# Reading a minibinder's interface with Aim41, substitution by substitution

The starting design is a 75-residue minibinder that lays two helices against a mostly helical surface of its target, mitochondrial Altered inheritance of mitochondria protein 41 (Aim41) from Komagataella phaffii. Every structure and binding effect described here is computed, not measured.

Target sequence: ALATIRNDLKLNFRFKADVLEKNVIRSILAETKNLEIDNKDKDLDEFKLYDLLSKMIKQRQDSAAIYLKEGSPDRFRQTGWNELREVDYITKYLEALPVASAEEIEAKVEPIVQSVLEEEGELKSPKEIFSRIPWKVVNQDWQASEGAVKNTVLRLYNLYKTDA

Starting design: SREELEEFLGQLLQLLGYYLQKIYVDAIFIAPYADDGSDIAKRHIGTAARLYNPYMKLAKYAMKMIAEVKEKLAQ

A model of the two together, with the target as the first chain:
């Protein structure tokens, strides 16, 4: 799976003229190679790649939030917008991965959240939801990375906590 | 081949430049907060350090790879 994904990235690189997009692709290829070296399991699947790309996106979103904060000097605001452009480029590769959509994952997590609400009356921490996730089978049964499931849990937790 | 190594070196240099620019901008962003003791300034410095450290690690890795490729090209 990783070999196919890596080949697709190399092909996209050849046909791109935008320097920023080329740098994003270089960075993805470099970080996947670094992860492959650190991982004694040589087969990096779509779920590990999903988690890597999600981390790269989060990093750039956090950077953009700092630079685009109200009152930031104009020179840093430009940096912030460039970070968001990089997010757009990475997101295209993330969305091309053959994994469950956010909506499909929500459909799996929502009943667990409702079960916690029914049993406990409220959501006091995300740990109550995390403990009920079948982590051993989310890749196979949900077609979802552990990171994608974690993010969905946190999103639904924040949606349903104490507001009811 | 030598041609492949030279192309790889070019890509590594572009990648290193990309990481270094992110480090540079982050560093100049936090400079005004360096002498400020406020809680807001401390949060900015802490957040910037979390963004800086990953790019510093990636840049060091790229520099190591560049050195290895240059050594092979000299042979």
């Amino acid at each position: 799976a990783l070999a196919t994904i890596r080949n697709d990235l190399k092909l996209n690189f050849r046909f791109k003229a935008d320097v920023l997009e080329k740098n994003v692709i270089r960075s993805i290829l470099a970080e996947t190679k670094n992860l492959e070296i650190d991982n004694k399991d040589k087969d990096l699947d779509e779920f590990k790649l999903y988690d890597l790309l999600s981390k790269m996106i989060k990093q750039r979103q956090d950077s953009a939030a700092i630079y685009l904060k109200e009152g930031s000097p104009d020179r840093f605001r430009q940096t912030g917008w460039n970070e968001l452009r990089e997010v757009d480029y990475i997101t295209k590769y993330l969305e091309a991965l053959p994994v469950a959509s956010a909506e499909e994952i929500e459909a799996k997590v929502e009943p667990i959240v409702q079960s916690v609400l029914e049993e406990e009356g409220e959501l006091k921490s995300p740990k109550e939801i995390f403990s009920r996730i079948p982590w051993k089978v989310v890749n196979q049964d949900w077609q979802a990375s552990e990171g994608a499931v974690k993010n969905t849990v946190l999103r639904l937790y924040n949606l349903y906590k104490t507001d009811a | 081949s030598r041609e492949e190594l030279e192309e790889f070196l070019g890509q590594l240099l572009q990648l290193l430049g990309y990481y270094l620019q992110k480090i540079y901008v982050d560093a100049i962003f936090i400079a005004p907060y360096a002498d400020d003791g406020s809680d807001i300034a401390k949060r900015h410095i802490g957040t910037a350090a979390r963004l800086y450290n990953p790019y510093m690690k990636l840049a060091k890795y790229a520099m190591k790879m560049i050195a290895e490729v240059k050594e092979k090209l000299a042979q």

On the binder's first helix, Q11, Q14 and L15 gather around target R26, Y18 hydrogen-bonds to target R60 and E86, and K22 pairs with target E83 and E86. Farther along, V25, D26, I28 and F29 cover a patch around target Y67 and F76. The second helix brings T47 and L51 against target I66.

This design is the first baseline, and any variant that outranks the baseline replaces it. Residues belong to the binder unless marked as the target's.

## L51T

Judged against the baseline, the L51T variant's predicted hold on the target is far looser. Leucine rests against target S63 and I66, whereas threonine leaves the binder without a reliable placement. The shorter, more polar side chain may fill this space poorly. L51 stays.

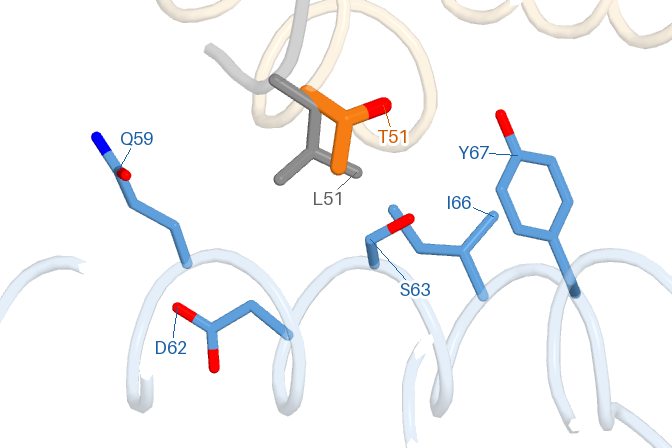
L51T beside target S63 and I66, with the old side chain gray, the new one orange and target residues blue. Dashes in these pictures mark polar contacts in a single prediction; the text counts only contacts that most of the models share.

## I40D and P54N

With I40D and P54N, the design is predicted to rank above the baseline as a binder. I40 has no consistent partner, while D40 forms a salt bridge with target K69. P54 only grazes target Q59, while N54 hydrogen-bonds to it. Either polar pairing could explain the gain, which comes although L51 loses target I66. Both substitutions carry forward.

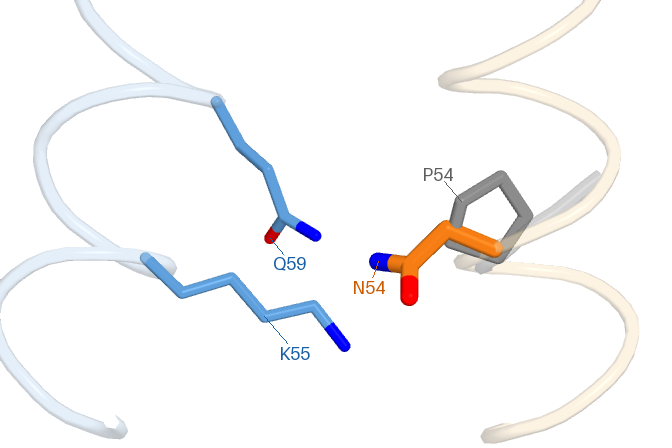
P54N near target K55 and Q59.

## N54H

N54H is predicted to enhance affinity slightly over the baseline. Histidine keeps the hydrogen bond to target Q59 and also packs against it, plausibly because its ring offers more surface. H54 joins the baseline.

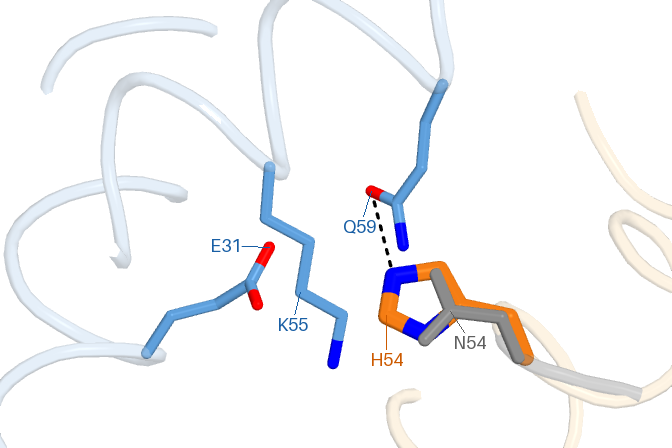
N54H among target E31, K55 and Q59.

## I28D and F29A

Computed affinity after I28D and F29A stands about level with the baseline's. D28 retains isoleucine's contact with target F76 and adds a salt bridge to target R75. F29 spans target I66, Y67 and F76, but alanine reaches only the tyrosine. A gained charge pair may offset lost packing. Neither substitution is kept.

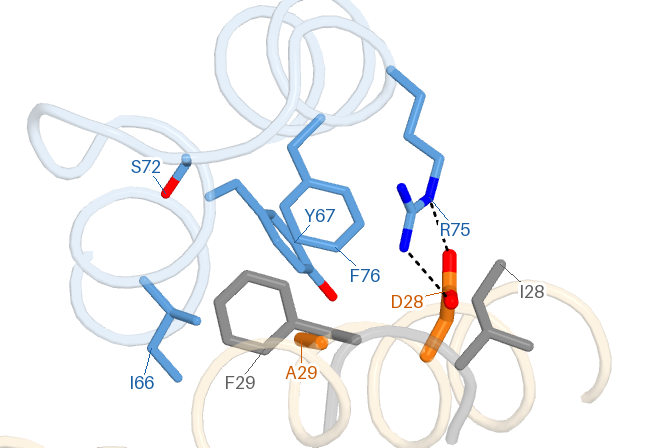
I28D and F29A with target I66, Y67, R75 and F76.

## D40Y and A48R

The modelled hold with D40Y and A48R is much weaker than the baseline's. D40 only brushes target K69 in this baseline, and tyrosine packs against it. A48 skims target I66, whereas arginine hydrogen-bonds to target S63 and Y67. Meanwhile, D26 loses its backbone hydrogen bond to target Y67, and H44 and T47 lose packing. The larger residues may displace more useful contacts, and both are dropped.

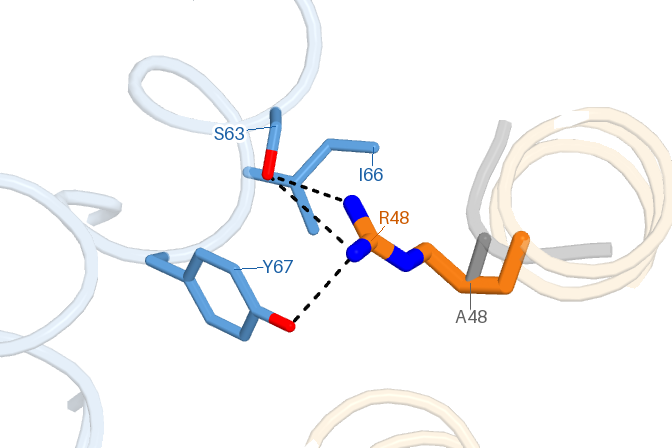
A48R beside target S63, I66 and Y67.

## D40E and L51Y

With D40E and L51Y, expected binding ranks below the baseline's. The longer glutamate turns a marginal contact with target K69 into a salt bridge. Y51 keeps leucine's contact with target Q59 but trades target S63 for D62, to which it hydrogen-bonds. The backbone bond between D26 and target Y67 again disappears, so new contacts may come at the expense of existing ones. The baseline stands.

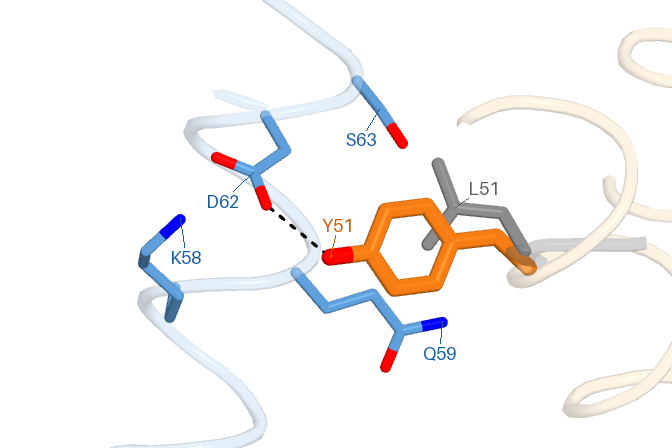
L51Y with target Q59, D62 and S63.

## D26Y and T47F

D26Y with T47F is predicted to reduce affinity sharply. In the baseline, D26 hydrogen-bonds to target Y67, and T47 lies against target D62 and I66. The variant has no dependable bound arrangement. Crowding by the aromatic rings is plausible, though neither can be blamed alone, and neither is kept.

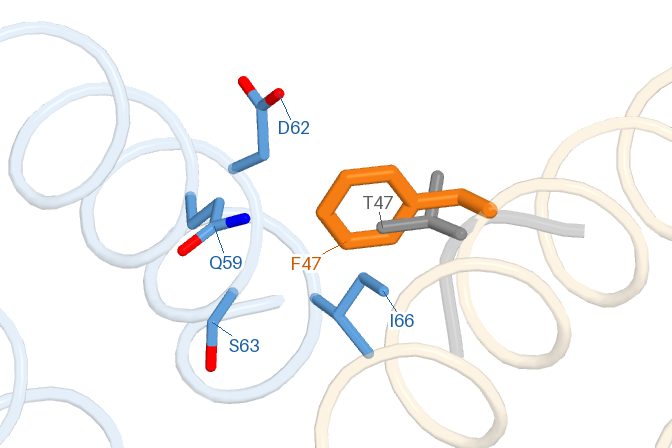
T47F near target D62, S63 and I66.

## L58F

Predicted affinity after L58F is about even with the baseline's. Leucine touches target E31, and phenylalanine extends this to target A30 and N34. Elsewhere, L15 and Y19 exchange target S27 for other partners. The broader contact brings no evident advantage, so L58 stays.

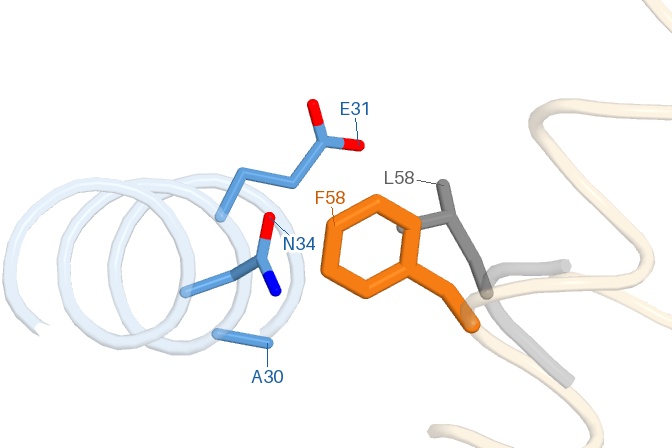
L58F beside target A30, E31 and N34.

## L15Y and F29M

Against the baseline, the variant with L15Y and F29M has a far looser computed hold. L15 fits against target R26 and S27, and F29 covers target I66, Y67 and F76. After the change, no trustworthy placement emerges. Tyrosine may be too bulky, or methionine may replace the flat ring poorly. Both are discarded.

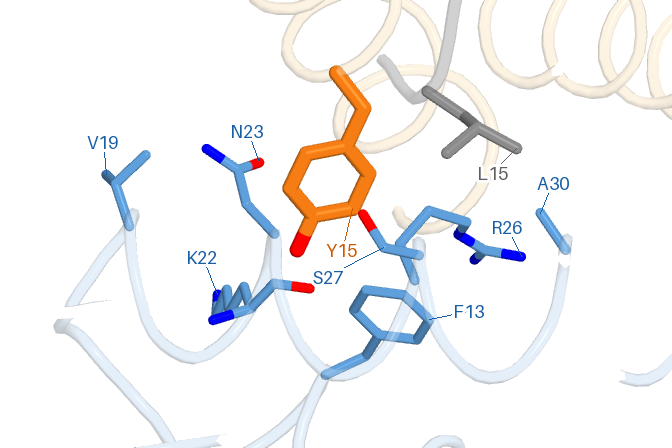
L15Y among target F13, N23, R26, S27 and A30.

## I28D and H54N

With I28D and H54N, the binder is predicted to rank slightly above the baseline. D28 again adds a salt bridge to target R75 while still touching target F76. N54 keeps the hydrogen bond to target Q59 but gives up histidine's packing. Only I28D separates this variant from the earlier, lower-ranked N54 baseline, which points to the aspartate as the helpful change. Both substitutions carry forward.

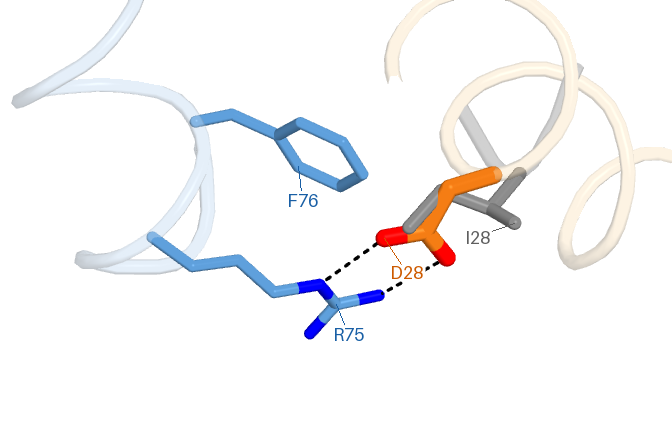
I28D beside target R75 and F76.

## Q11E and D28R

Modelled affinity after Q11E and D28R falls below the baseline's. E11 stays against target F13 and replaces glutamine's hydrogen bond to target R26 with a salt bridge. R28 puts a positive charge beside target R75, where aspartate supplies a complementary one. That repulsion may outweigh the new pairing, although the substitutions are not separated. Neither is retained.

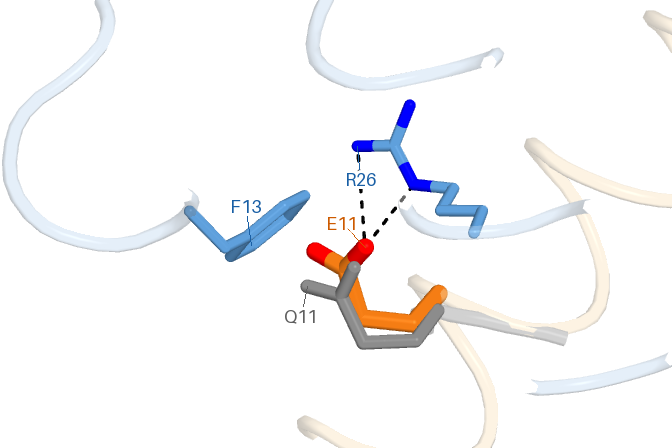
Q11E with target F13 and R26.

## Q14K and D26Y

The predicted grip with Q14K and D26Y is looser than the baseline's. K14 touches target R26 as glutamine does, but brings a like charge close. Y26 packs against target Y67 instead of hydrogen-bonding to it, and bonds to target S63 and E83. Repulsion, added bulk or both could be responsible. The baseline is unchanged.

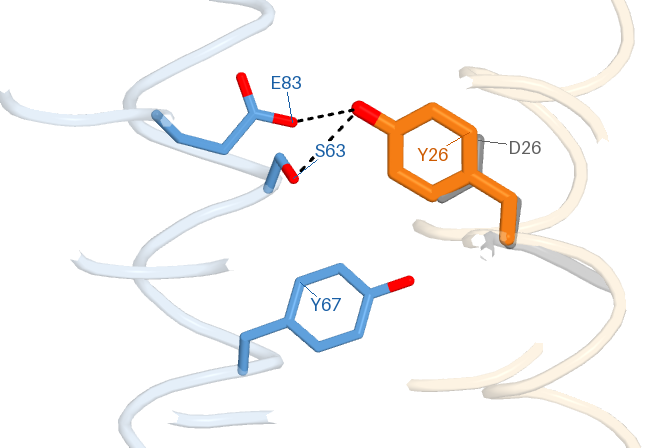
D26Y among target S63, Y67 and E83.

## D26M

With D26M, the design is expected to bind about as well as the baseline. Methionine preserves the backbone hydrogen bond to target Y67 and replaces the side-chain bond with packing. Aspartate's charge therefore seems dispensable, but with nothing gained, D26 stays.

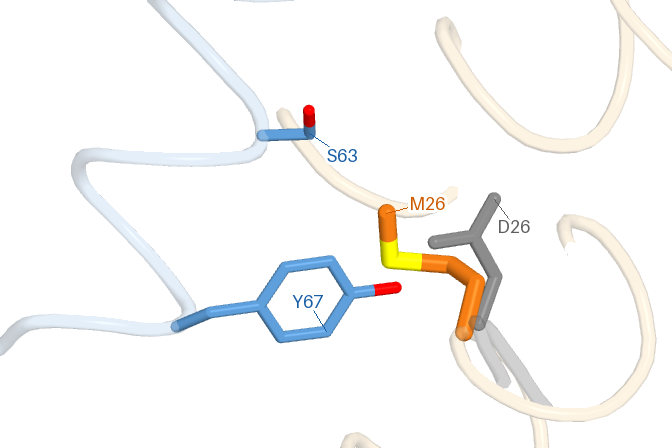
D26M beside target S63 and Y67.

## P32Y

P32Y is predicted to raise affinity slightly over the baseline. Proline makes no lasting contact, whereas tyrosine lies against target P73 and F76, probably extending the nonpolar interface. Neighbouring Y33 also reaches target F76, and V25 loses that contact while gaining a backbone hydrogen bond to target Y67. Y32 carries forward.

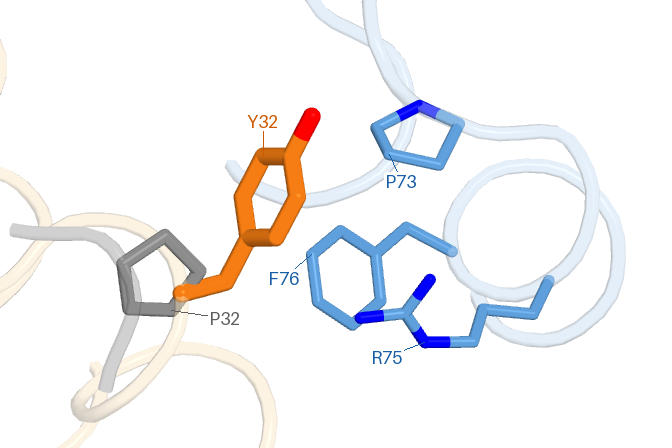
P32Y with target P73, R75 and F76.

## Q14A and Y55W

Computed affinity after Q14A and Y55W stays near the baseline's. Alanine, like glutamine, touches target R26. Y55 scarcely reaches target R60, while tryptophan packs against target Q59 and R60. Hydrogen bonds lost by Y19 and N54 may cancel any benefit. Neither substitution is adopted.

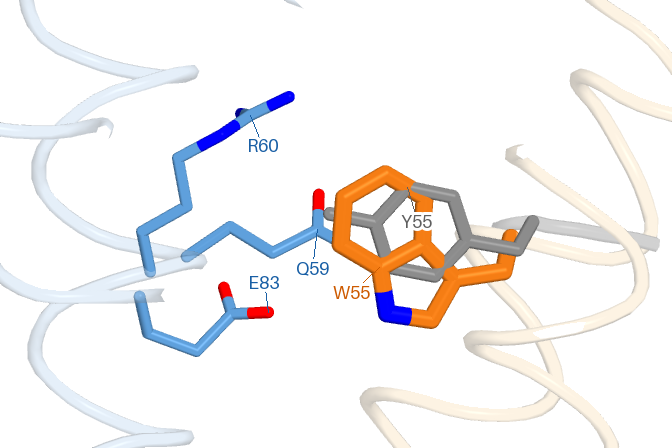
Y55W near target Q59, R60 and E83.

## N54T

The N54T variant's modelled hold is neither firmer nor looser than the baseline's. Threonine loses the hydrogen bond to target Q59 and hardly meets that residue, while V25, Y33 and T47 gain contacts. The bond appears replaceable here, though N54 stays.

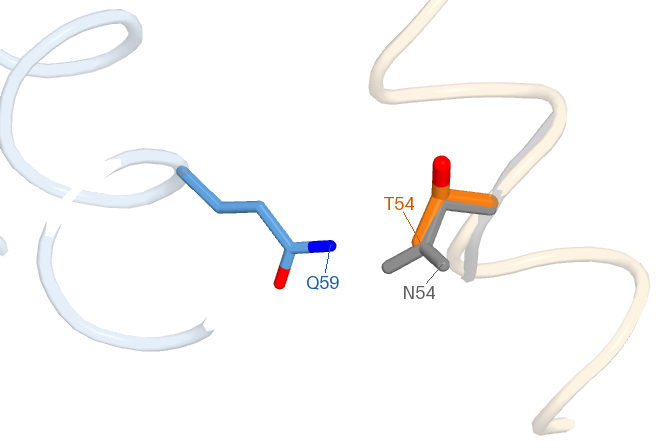
N54T beside target Q59.

## V25S and Y33Q

With V25S and Y33Q, predicted binding ranks alongside the baseline's. Serine keeps the backbone bond to target Y67 but loses valine's packing against target Y67 and T79. Glutamine gives up Y33's contacts with target K69 and F76. The contacts do not readily explain why these losses cost so little. The baseline stands.

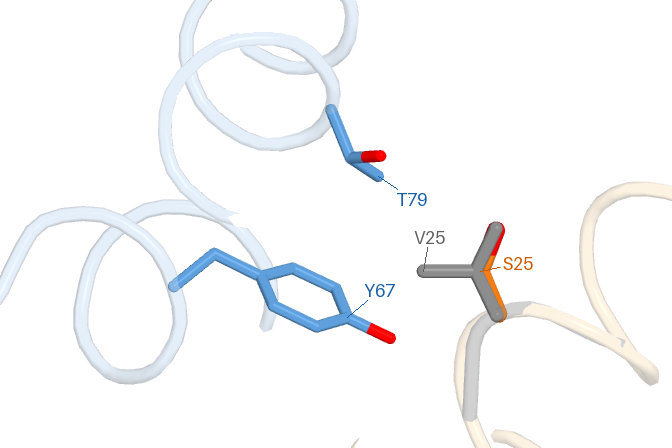
V25S with target Y67 and T79.

## L15H and Y61N

L15H with Y61N is predicted to roughly preserve affinity. Histidine keeps leucine's packing against target R26 and S27 and hydrogen-bonds to the serine, while Y19 loses its own bond there. N61 touches target N34 as tyrosine does. Both replacements seem tolerated, but neither is kept.

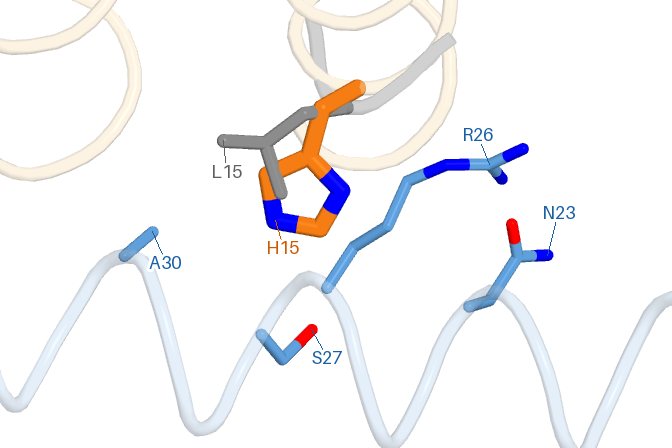
L15H among target N23, R26, S27 and A30.

## The resulting design

The best design overall is the P32Y variant, which differs from the start by I28D, P32Y, I40D and P54N. Its predicted binding is far better than the starting design's, and its interface is modelled with confidence.

Final design: SREELEEFLGQLLQLLGYYLQKIYVDADFIAYYADDGSDDAKRHIGTAARLYNNYMKLAKYAMKMIAEVKEKLAQ

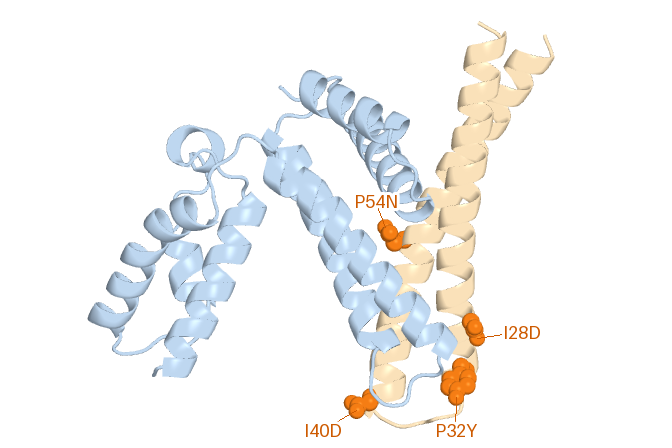
The final complex, with the target pale blue, the binder pale orange and side chains that differ from the start as orange spheres.

## What this target wants from a binder

The predictions favor aromatic cover around target Y67, P73 and F76, supplied by F29 and Y32, with an acidic residue at binder position 28 facing target R75. Position 26 accepts aspartate or methionine, both of which keep the backbone bond to target Y67. On the second helix, they favor leucine at 51 over the alternatives tried, and aspartate at 40 together with a polar residue at 54. Y18 and K22 supply hydrogen bonds and salt bridges around target E86, although no variant tests them.

Positions 25, 33, 55, 58 and 61 appear more forgiving. The predictions argue against threonine at 51 and, less certainly because the substitutions come in pairs, against positive charges beside target R26 or R75 and large side chains at 15, 26, 47, 48 or 51, in the form of tyrosine, phenylalanine or arginine. An added contact is most promising where it leaves the existing fit largely intact.